# Changing side chains on a minibinder for an AcrR family regulator

The target is a DNA-binding transcriptional regulator of the AcrR family, from Streptomyces.

Target sequence: MPTARESLLKAARAAVHARPWQGVRMVDVAAAAGVSRQTLYNEFGDKAGLGAALMEQCVRGLLRGLEEHLRHDERTSDEEALAAAADWMVIAARGDRLVRASLTGCRCPGVPGPPPDPGSLLAQLRDRAVRTLSGPHGSSDEALPHRCETALRLALSHVVAPAAA

Starting binder sequence: MSRRRREERRRRYFEVALEKAYTKSAGIFRFLFAMKRRDYAKARRIWRRLSPEERRQAREIMREAAEAVA

In silico complex, binder last:
Amino acid sequence: MPTARESLLKAARAAVHARPWQGVRMVDVAAAAGVSRQTLYNEFGDKAGLGAALMEQCVRGLLRGLEEHLRHDERTSDEEALAAAADWMVIAARGDRLVRASLTGCRCPGVPGPPPDPGSLLAQLRDRAVRTLSGPHGSSDEALPHRCETALRLALSHVVAPAAA
Amino acid sequence: MSRRRREERRRRYFEVALEKAYTKSAGIFRFLFAMKRRDYAKARRIWRRLSPEERRQAREIMREAAEAVA
Repeated sequence: MPTARESLLKAARAAVHARPWQGVRMVDVAAAAGVSRQTLYNEFGDKAGLGAALMEQCVRGLLRGLEEHLRHDERTSDEEALAAAADWMVIAARGDRLVRASLTGCRCPGVPGPPPDPGSLLAQLRDRAVRTLSGPHGSSDEALPHRCETALRLALSHVVAPAAA
Repeated sequence: MSRRRREERRRRYFEVALEKAYTKSAGIFRFLFAMKRRDYAKARRIWRRLSPEERRQAREIMREAAEAVA
């Protein structure tokens, strides 16, 4: 059974995908989550607090999604896994302006809170990719952190400057 | 239809399919990615490991992508 916090975040995420954050009303979010506005304010403080929590959730989701898309069988090279996960990340940023804002550090119109420092997020993504591909008894490739960072920076370049049609 | 037009339709197909798949399981996404790269041996290995629900979702995505570029 989901917590009030989980229900509120789910409702707020749906709302921000439907319209810019400025047009999202807390009364509608609370109603969609099946809780009172007081419960919302108890959990998040205010609209800005809920917005910040959405951005945090977005970052956690991106790190978890990267890990999930890097998971591969023994016949898949690290390079192939990285290519698939990088493509997933570019597509996720195209489809979700919160993901795009997090990766670029740009607060686009309608984004609910400040994005993280993009250099810090890139380092977190790299470290998660290294950990996922290495595993407990995985690769001992000394170049793996560099290859992960290269693939992620290439993906970011496609997020910032999409290839022409 | 020319080779250039067929390749462009294929590119659009996978663009649509992967855009529909990115919110689904990683298995579905990786399957479609392998298909896009023409790595059919890998695509078959992934498909065999998908759950019945994942296979149903993948078929729906492929049908919708084909309709979108028809």

All structures and binding outcomes here are computed, and none has been checked by measurement.

## R37M

The first candidate puts methionine in place of R37, a residue on the binder's second helix with no lasting target contact. The predicted outcome for binding is essentially no change.

M37 also stays out of steady contact, which suggests that the positive charge here contributes little. The starting design remains the best so far.

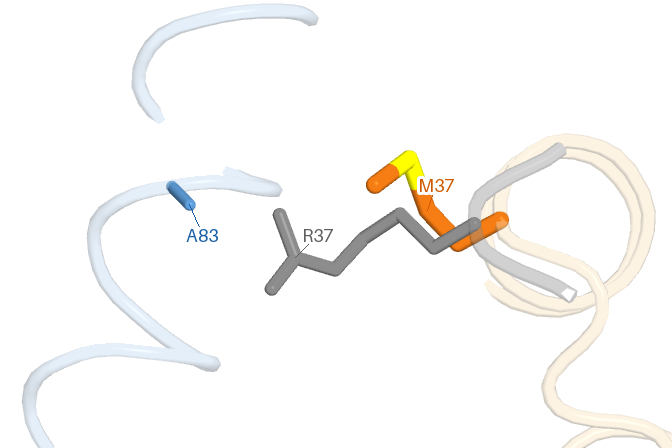
R37M near target A83, with the old side chain in gray, the new one in orange and the target in blue. In every panel, a dashed line is a polar contact in that particular model; the text follows the consensus of the predictions, so the two can differ.

## F33P

F33, on the binder's second helix, rests against target A83, A84 and D87. By the model's reckoning, the F33P candidate is a far weaker binder than the best design so far.

No reliable bound arrangement emerges. Proline removes the aromatic ring and lacks the backbone NH that a helix uses for hydrogen bonding, so both packing and helix shape may suffer. F33 stays.

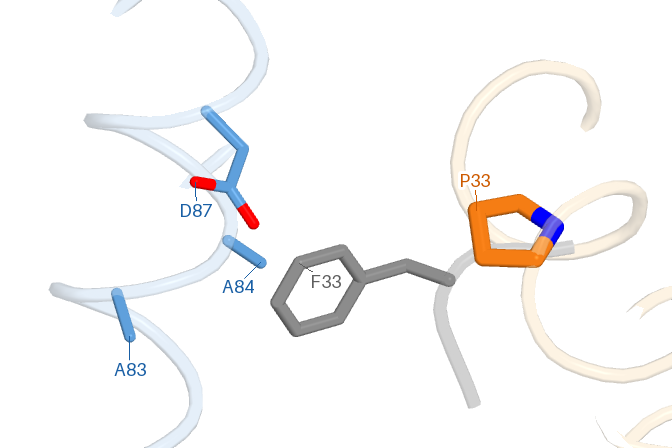
F33P with target A83, A84 and D87.

## D39N

D39 lies in the loop after the binder's second helix, close to the target's E80, which is also negative. After D39N, the binder is predicted to bind tighter.

N39 makes no steady contact in this candidate. Asparagine is about the size of aspartate but neutral, so the gain probably comes from relieving repulsion. D39N is carried forward.

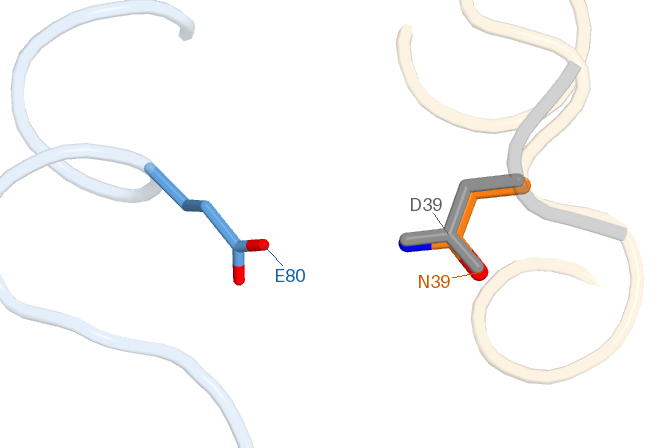
D39N beside target E80.

## Y22K

Y22, on the binder's first helix, lies against target I91 and A92. Its backbone hydrogen-bonds to target W88, and its hydroxyl to the backbone of target G95. Predicted binding by the Y22K candidate trails that of the best design so far by a wide margin.

The model cannot place this binder with confidence. A flexible, charged lysine is probably a poor substitute for a ring that covers nonpolar surface while holding a hydroxyl in position. Y22 is kept.

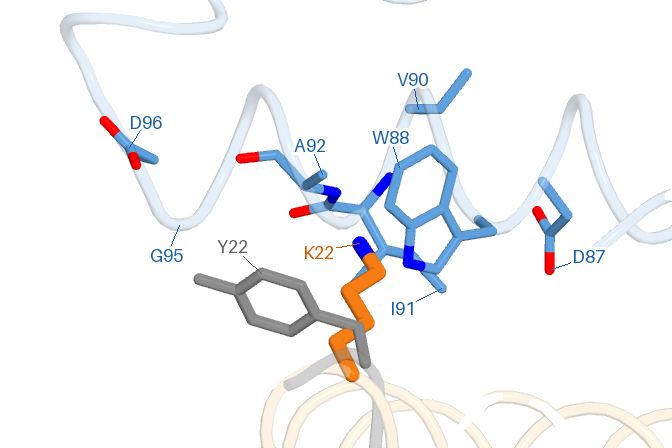
Y22K, laid onto the earlier design's pose, with target D87, W88, V90, I91, A92, G95 and D96.

## E19M, F29Y and F33M

This candidate combines E19M, F29Y and F33M. On the binder's first helix, E19 grazes target I91. On the second, F29 sits against target H69, W88 and I91, and F33 covers target A83, A84 and D87. The computed outcome for binding is a steep decline.

The bound position becomes uncertain. An added hydroxyl at 29 or the missing ring at 33 could disturb packing, but no single change can be blamed. None is retained.

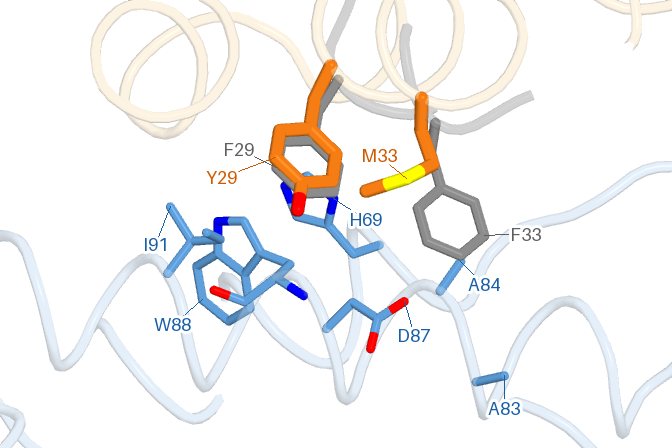
F29Y and F33M among target H69, A83, A84, D87, W88 and I91.

## F29A

Here only the binder's F29 changes, trading its ring against target H69, W88 and I91 for a methyl group. The model rates F29A a much weaker binder than the best design so far.

It finds no dependable placement. Alanine probably cannot span the space between these target side chains, leaving little nonpolar surface buried. F29 stays.

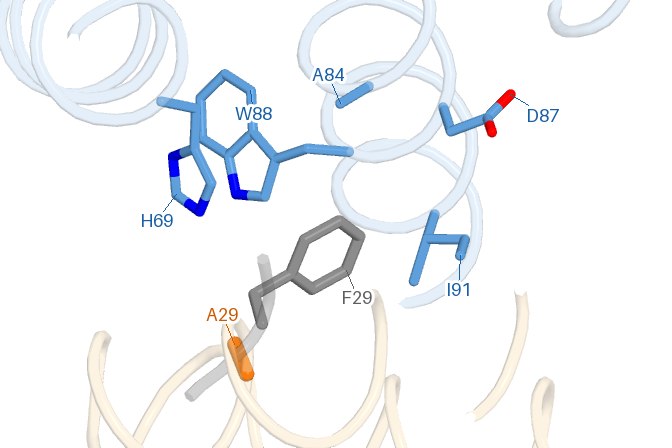
F29A with target H69, A84, D87, W88 and I91.

## E19K, Y22L and F33V

The binder's E19 brushes target I91, Y22 engages the target helix from W88 to G95, and F33 meets target A83, A84 and D87. After E19K, Y22L and F33V, the binder is expected to bind far more loosely.

There is no trustworthy complex to inspect. Leucine and valine keep nonpolar character but give up the reach and flat faces of the rings, a plausible cost that cannot be separated from the charge reversal at 19. All three changes are dropped.

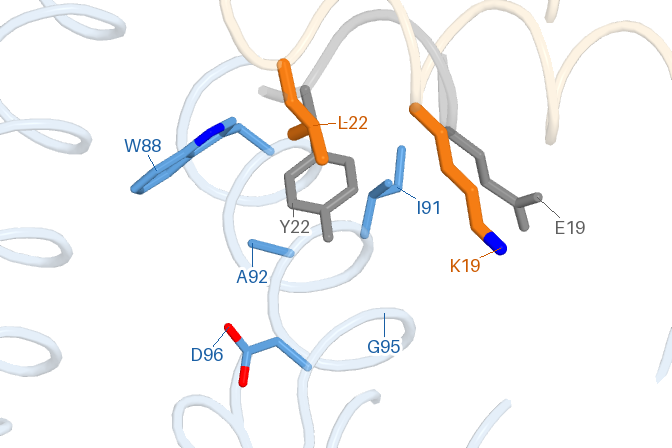
Y22L and E19K with target W88, I91, A92, G95 and D96.

## K36D

K36, on the binder's second helix, forms a salt bridge with target D87. Modelled binding by the K36D candidate falls short of the best design so far.

D36 has no stable partner, and a new contact between binder R30 and target H72 does not compensate. The bridge is gone, but the cost may owe more to placing a negative charge near the target's D87. The change is set aside.

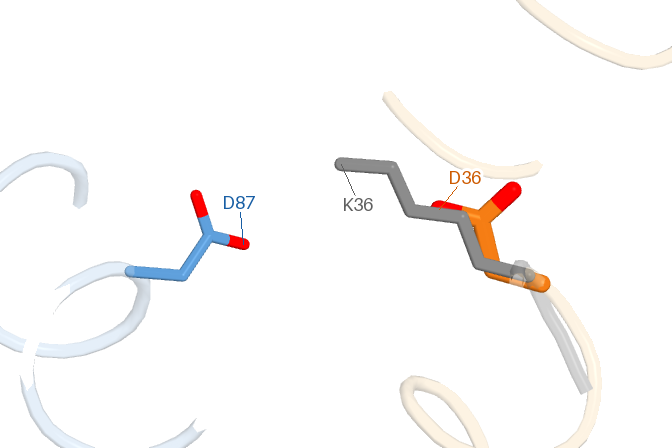
K36D near target D87.

## F14M, A26P and K36Y

The next changes are F14M, A26P and K36Y. F14, on the binder's first helix, has no steady target contact. A26, on the second, nestles against target E68 and H69, while K36 pairs with target D87. The predicted result is a large decline in binding.

M14 makes no lasting contact, P26 still meets target E68 and H69, and Y36 only skims target R94. Elsewhere, binder F33 loses target A83, K42 loses its packing on target T76, and R45 loses its salt bridge to target D73. Proline may shift the helix and loosen distant contacts, though this candidate does not isolate it. None of the changes is kept.

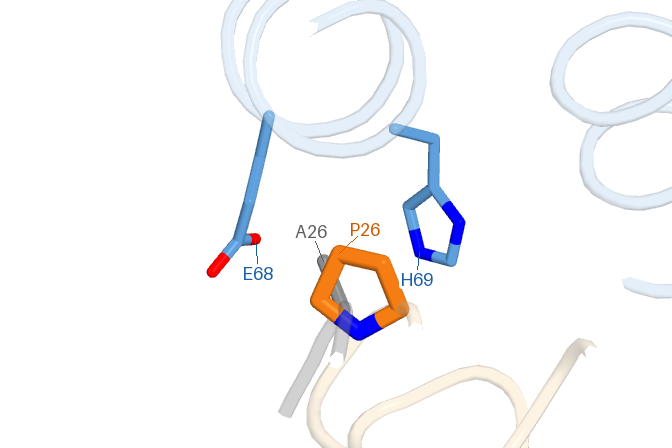
A26P against target E68 and H69.

## L18F, K36R and K42L

L18, on the binder's first helix, touches target I91, and K36 pairs with target D87. K42, on the third helix, rests on target T76 and hydrogen-bonds to it. By the model's reckoning, the candidate with L18F, K36R and K42L is a stronger binder than the best design so far.

F18 keeps the contact with target I91, R36 keeps the salt bridge, and L42 lightly touches target T76 and E80. Binder R30 now reaches target H72, and R45 gains a hydrogen bond to target T76. The benefit may lie partly in how these neighbors settle, but it cannot be assigned to one change. All three are carried forward.

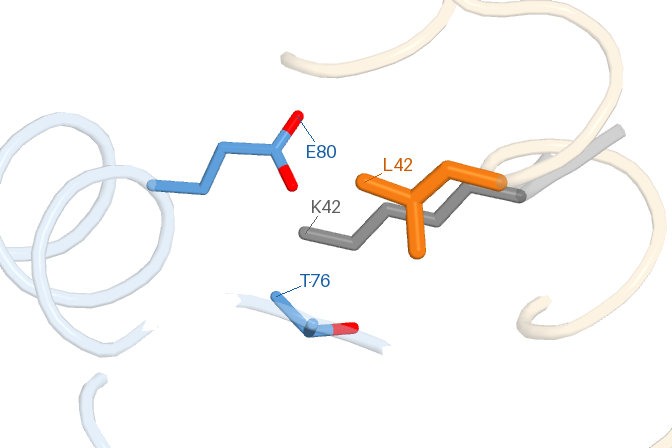
K42L with target T76 and E80.

## R45N

R45, on the binder's third helix, forms a salt bridge with target D73, hydrogen-bonds to target T76 and lies against target R75 despite their like charges. After R45N, the binder is predicted to hold more loosely.

N45 keeps only the packing against target R75, which binder L42 now also touches. Binder R30 loses its contacts with target H69, R71 and H72. Arginine's reach and charge appear to secure this target loop well enough to outweigh the nearby repulsion. R45 stays.

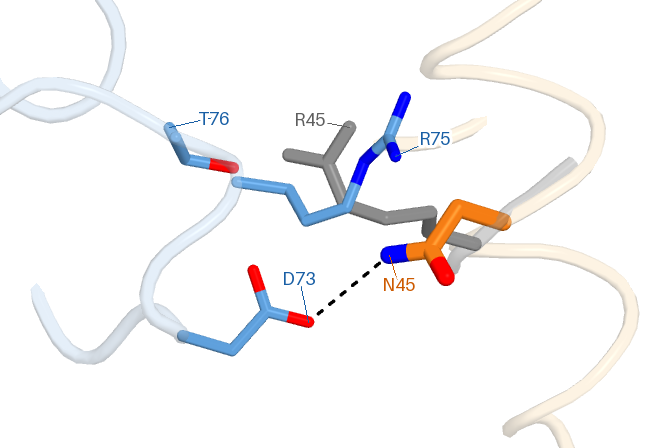
R45N with target D73, R75 and T76.

## A26E

The binder's small A26 sits directly against target E68 and H69. Computed binding by the A26E candidate lags far behind that of the best design so far.

No convincing complex is predicted. Glutamate is probably too long for this close approach, and its charge may add repulsion from target E68. A26 is retained.

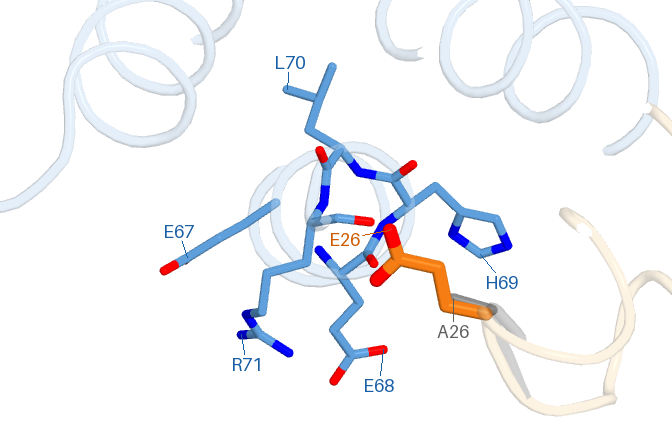
A26E, superimposed on the earlier design's pose, with target E67, E68, H69, L70 and R71.

## M62A

M62A shortens a residue on the binder's fourth helix that has no persistent target contact. The modelled outcome for binding is about the same as before.

A62 makes no steady contact either, as fits a position away from the interface. The best design so far keeps M62.

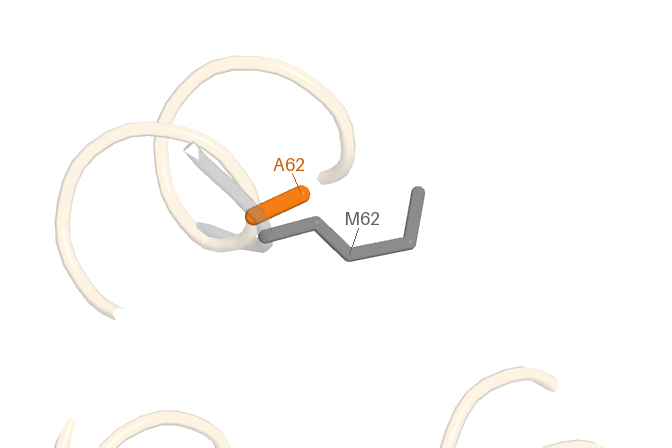
M62A, with no target residue near enough to draw.

## Y22F

The binder's Y22 packs against target I91, A92 and G95, with hydrogen bonds to target W88 and the G95 backbone. Y22F removes only its hydroxyl. The model judges this candidate a far weaker binder than the best design so far.

Even with the ring intact, the binder has no reliable placement. The hydroxyl's bond to the target backbone therefore seems important, perhaps because it fixes the ring's orientation. Y22 stays.

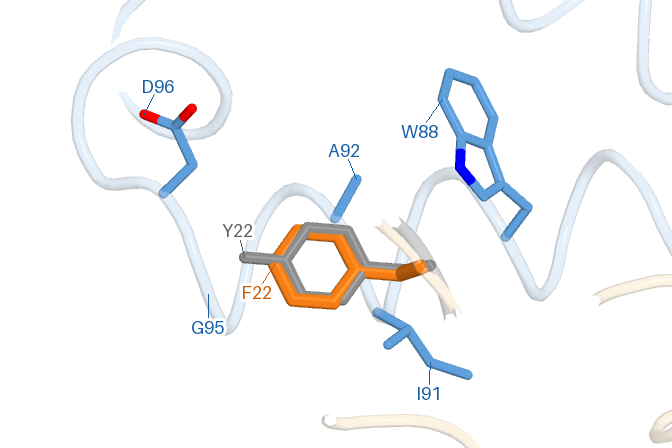
Y22F with target W88, I91, A92, G95 and D96.

## R37F

In the best design so far, binder R37 just grazes target A83. After R37F, the binder is expected to bind much more loosely.

The model settles on no clear bound arrangement, and the faint original contact does not explain so large a loss. Since methionine is tolerated in the starting design, the rigid bulk of the ring is a likelier cause than the lost charge. R37 is kept.

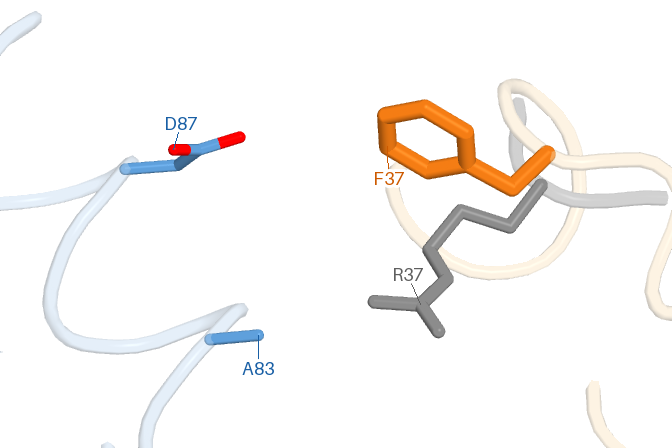
R37F near target A83 and D87.

## R30K

R30, on the binder's second helix, leans on target H69 and H72 and hydrogen-bonds to the backbone of target R71. Predicted binding by the R30K candidate surpasses that of the best design so far.

K30 keeps the contacts with target H69 and R71, gives up H72, and adds a hydrogen bond to the backbone of target E68. Lysine's compact charged tip may fit better among the backbone carbonyls where the target helix turns into a loop. R30K is carried forward.

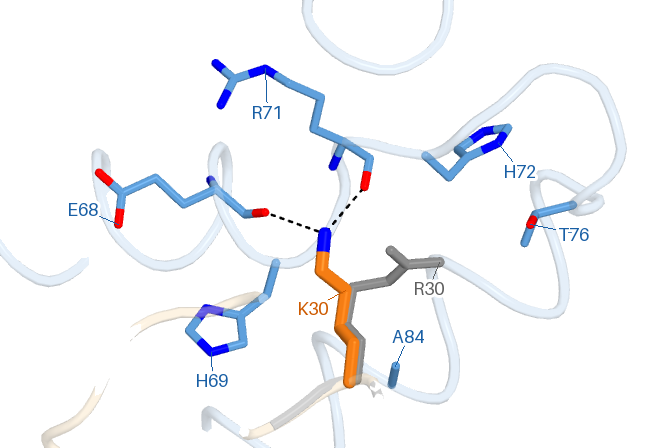
R30K with target E68, H69, R71, H72, T76 and A84.

## R36K

R36K returns lysine to the binder position where arginine pairs with target D87. The predicted outcome for binding is no appreciable change.

K36 has no steady contact here, so the salt bridge seems dispensable in this setting. That supports reading the K36D loss mainly as a penalty for negative charge. The best design so far keeps R36.

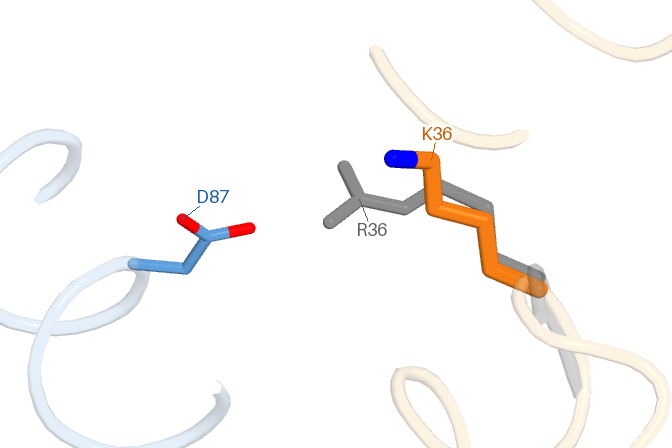
R36K beside target D87.

## A26K

Lysine now replaces the binder's A26, which rests on target E68 and H69. By the model's estimate, the A26K candidate binds far more weakly than the best design so far.

Its position on the target is uncertain. Lysine could in principle pair with target E68, yet long side chains of either charge fare badly, which points to limited room. A26 stays.

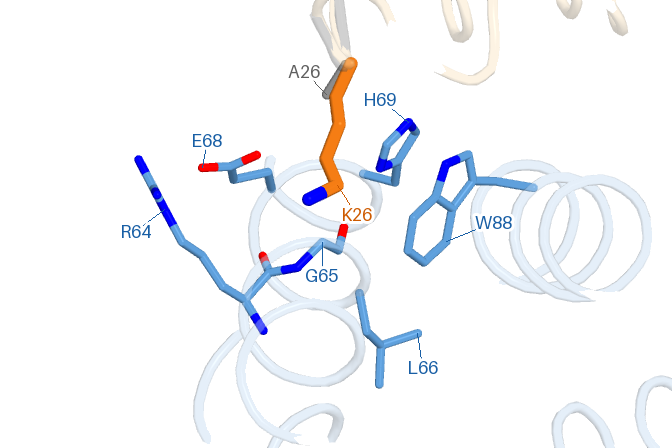
A26K, laid onto the earlier design's pose, with target R64, G65, L66, E68, H69 and W88.

## F18L

The binder's F18 lies against target I91, and this candidate restores the starting leucine. After F18L, the binder is predicted to bind tighter.

L18 only brushes target D87 and I91. Binder E19 gains a salt bridge with target R94 and L42 settles against target T76, while Y22 stops packing on target G95 but keeps its hydrogen bond there. The smaller side chain may let the first helix seat more favorably. The result also hints that the earlier combined gain comes from K36R or K42L, or both, though the background now differs. F18L is kept.

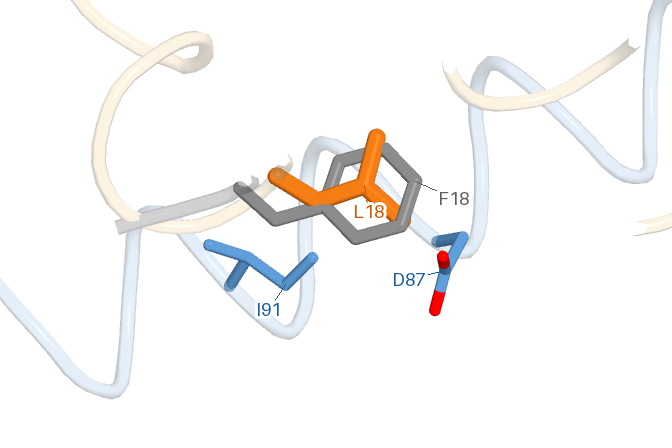
F18L with target D87 and I91.

## The design with R30K, K36R, D39N and K42L

The best design overall differs from the start by R30K, K36R, D39N and K42L. It is predicted to bind far better than the start, and its interface is modelled with confidence.

Final binder sequence: MSRRRREERRRRYFEVALEKAYTKSAGIFKFLFAMRRRNYALARRIWRRLSPEERRQAREIMREAAEAVA

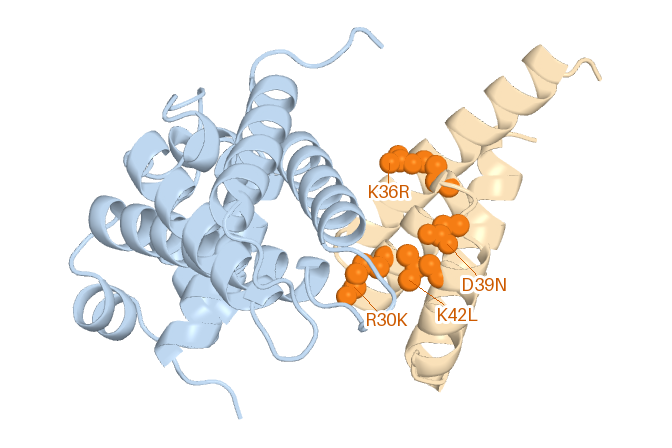
The whole final complex, with the target in pale blue, the binder in pale orange and the side chains that differ from the start as orange spheres.

## What the predictions favor for this target

The predictions favor an aromatic core of binder Y22, F29 and F33, laid along the target helix from A83 to G95. Position 22 needs tyrosine, with its hydroxyl bonded to the backbone of target G95. Phenylalanine is preferred at 29 and 33, though the only replacements tested alone there are drastic ones. Position 26 should stay small, with alanine fitting against target E68 and H69.

Around this core, the favored side chains are mostly polar. Lysine at 30 reaches the backbone of target E68 and R71, and arginine at 45 holds target D73 and T76. Neutral asparagine at 39 avoids repelling target E80 and hydrogen-bonds to it in the final complex. Either arginine or lysine serves at 36, near target D87. Leucine is preferred to phenylalanine at 18, where it accompanies a salt bridge from binder E19 to target R94. Leucine at 42 rests on target T76, though its own contribution is untested.

The predictions argue against acidic residues facing target E80 or D87, long side chains at 26, phenylalanine at 37, proline in the second helix and any trimming of the aromatic core. Changes without steady target contact, such as R37M and M62A, offer little predicted benefit unless, like D39N, they remove an unfavorable charge pairing.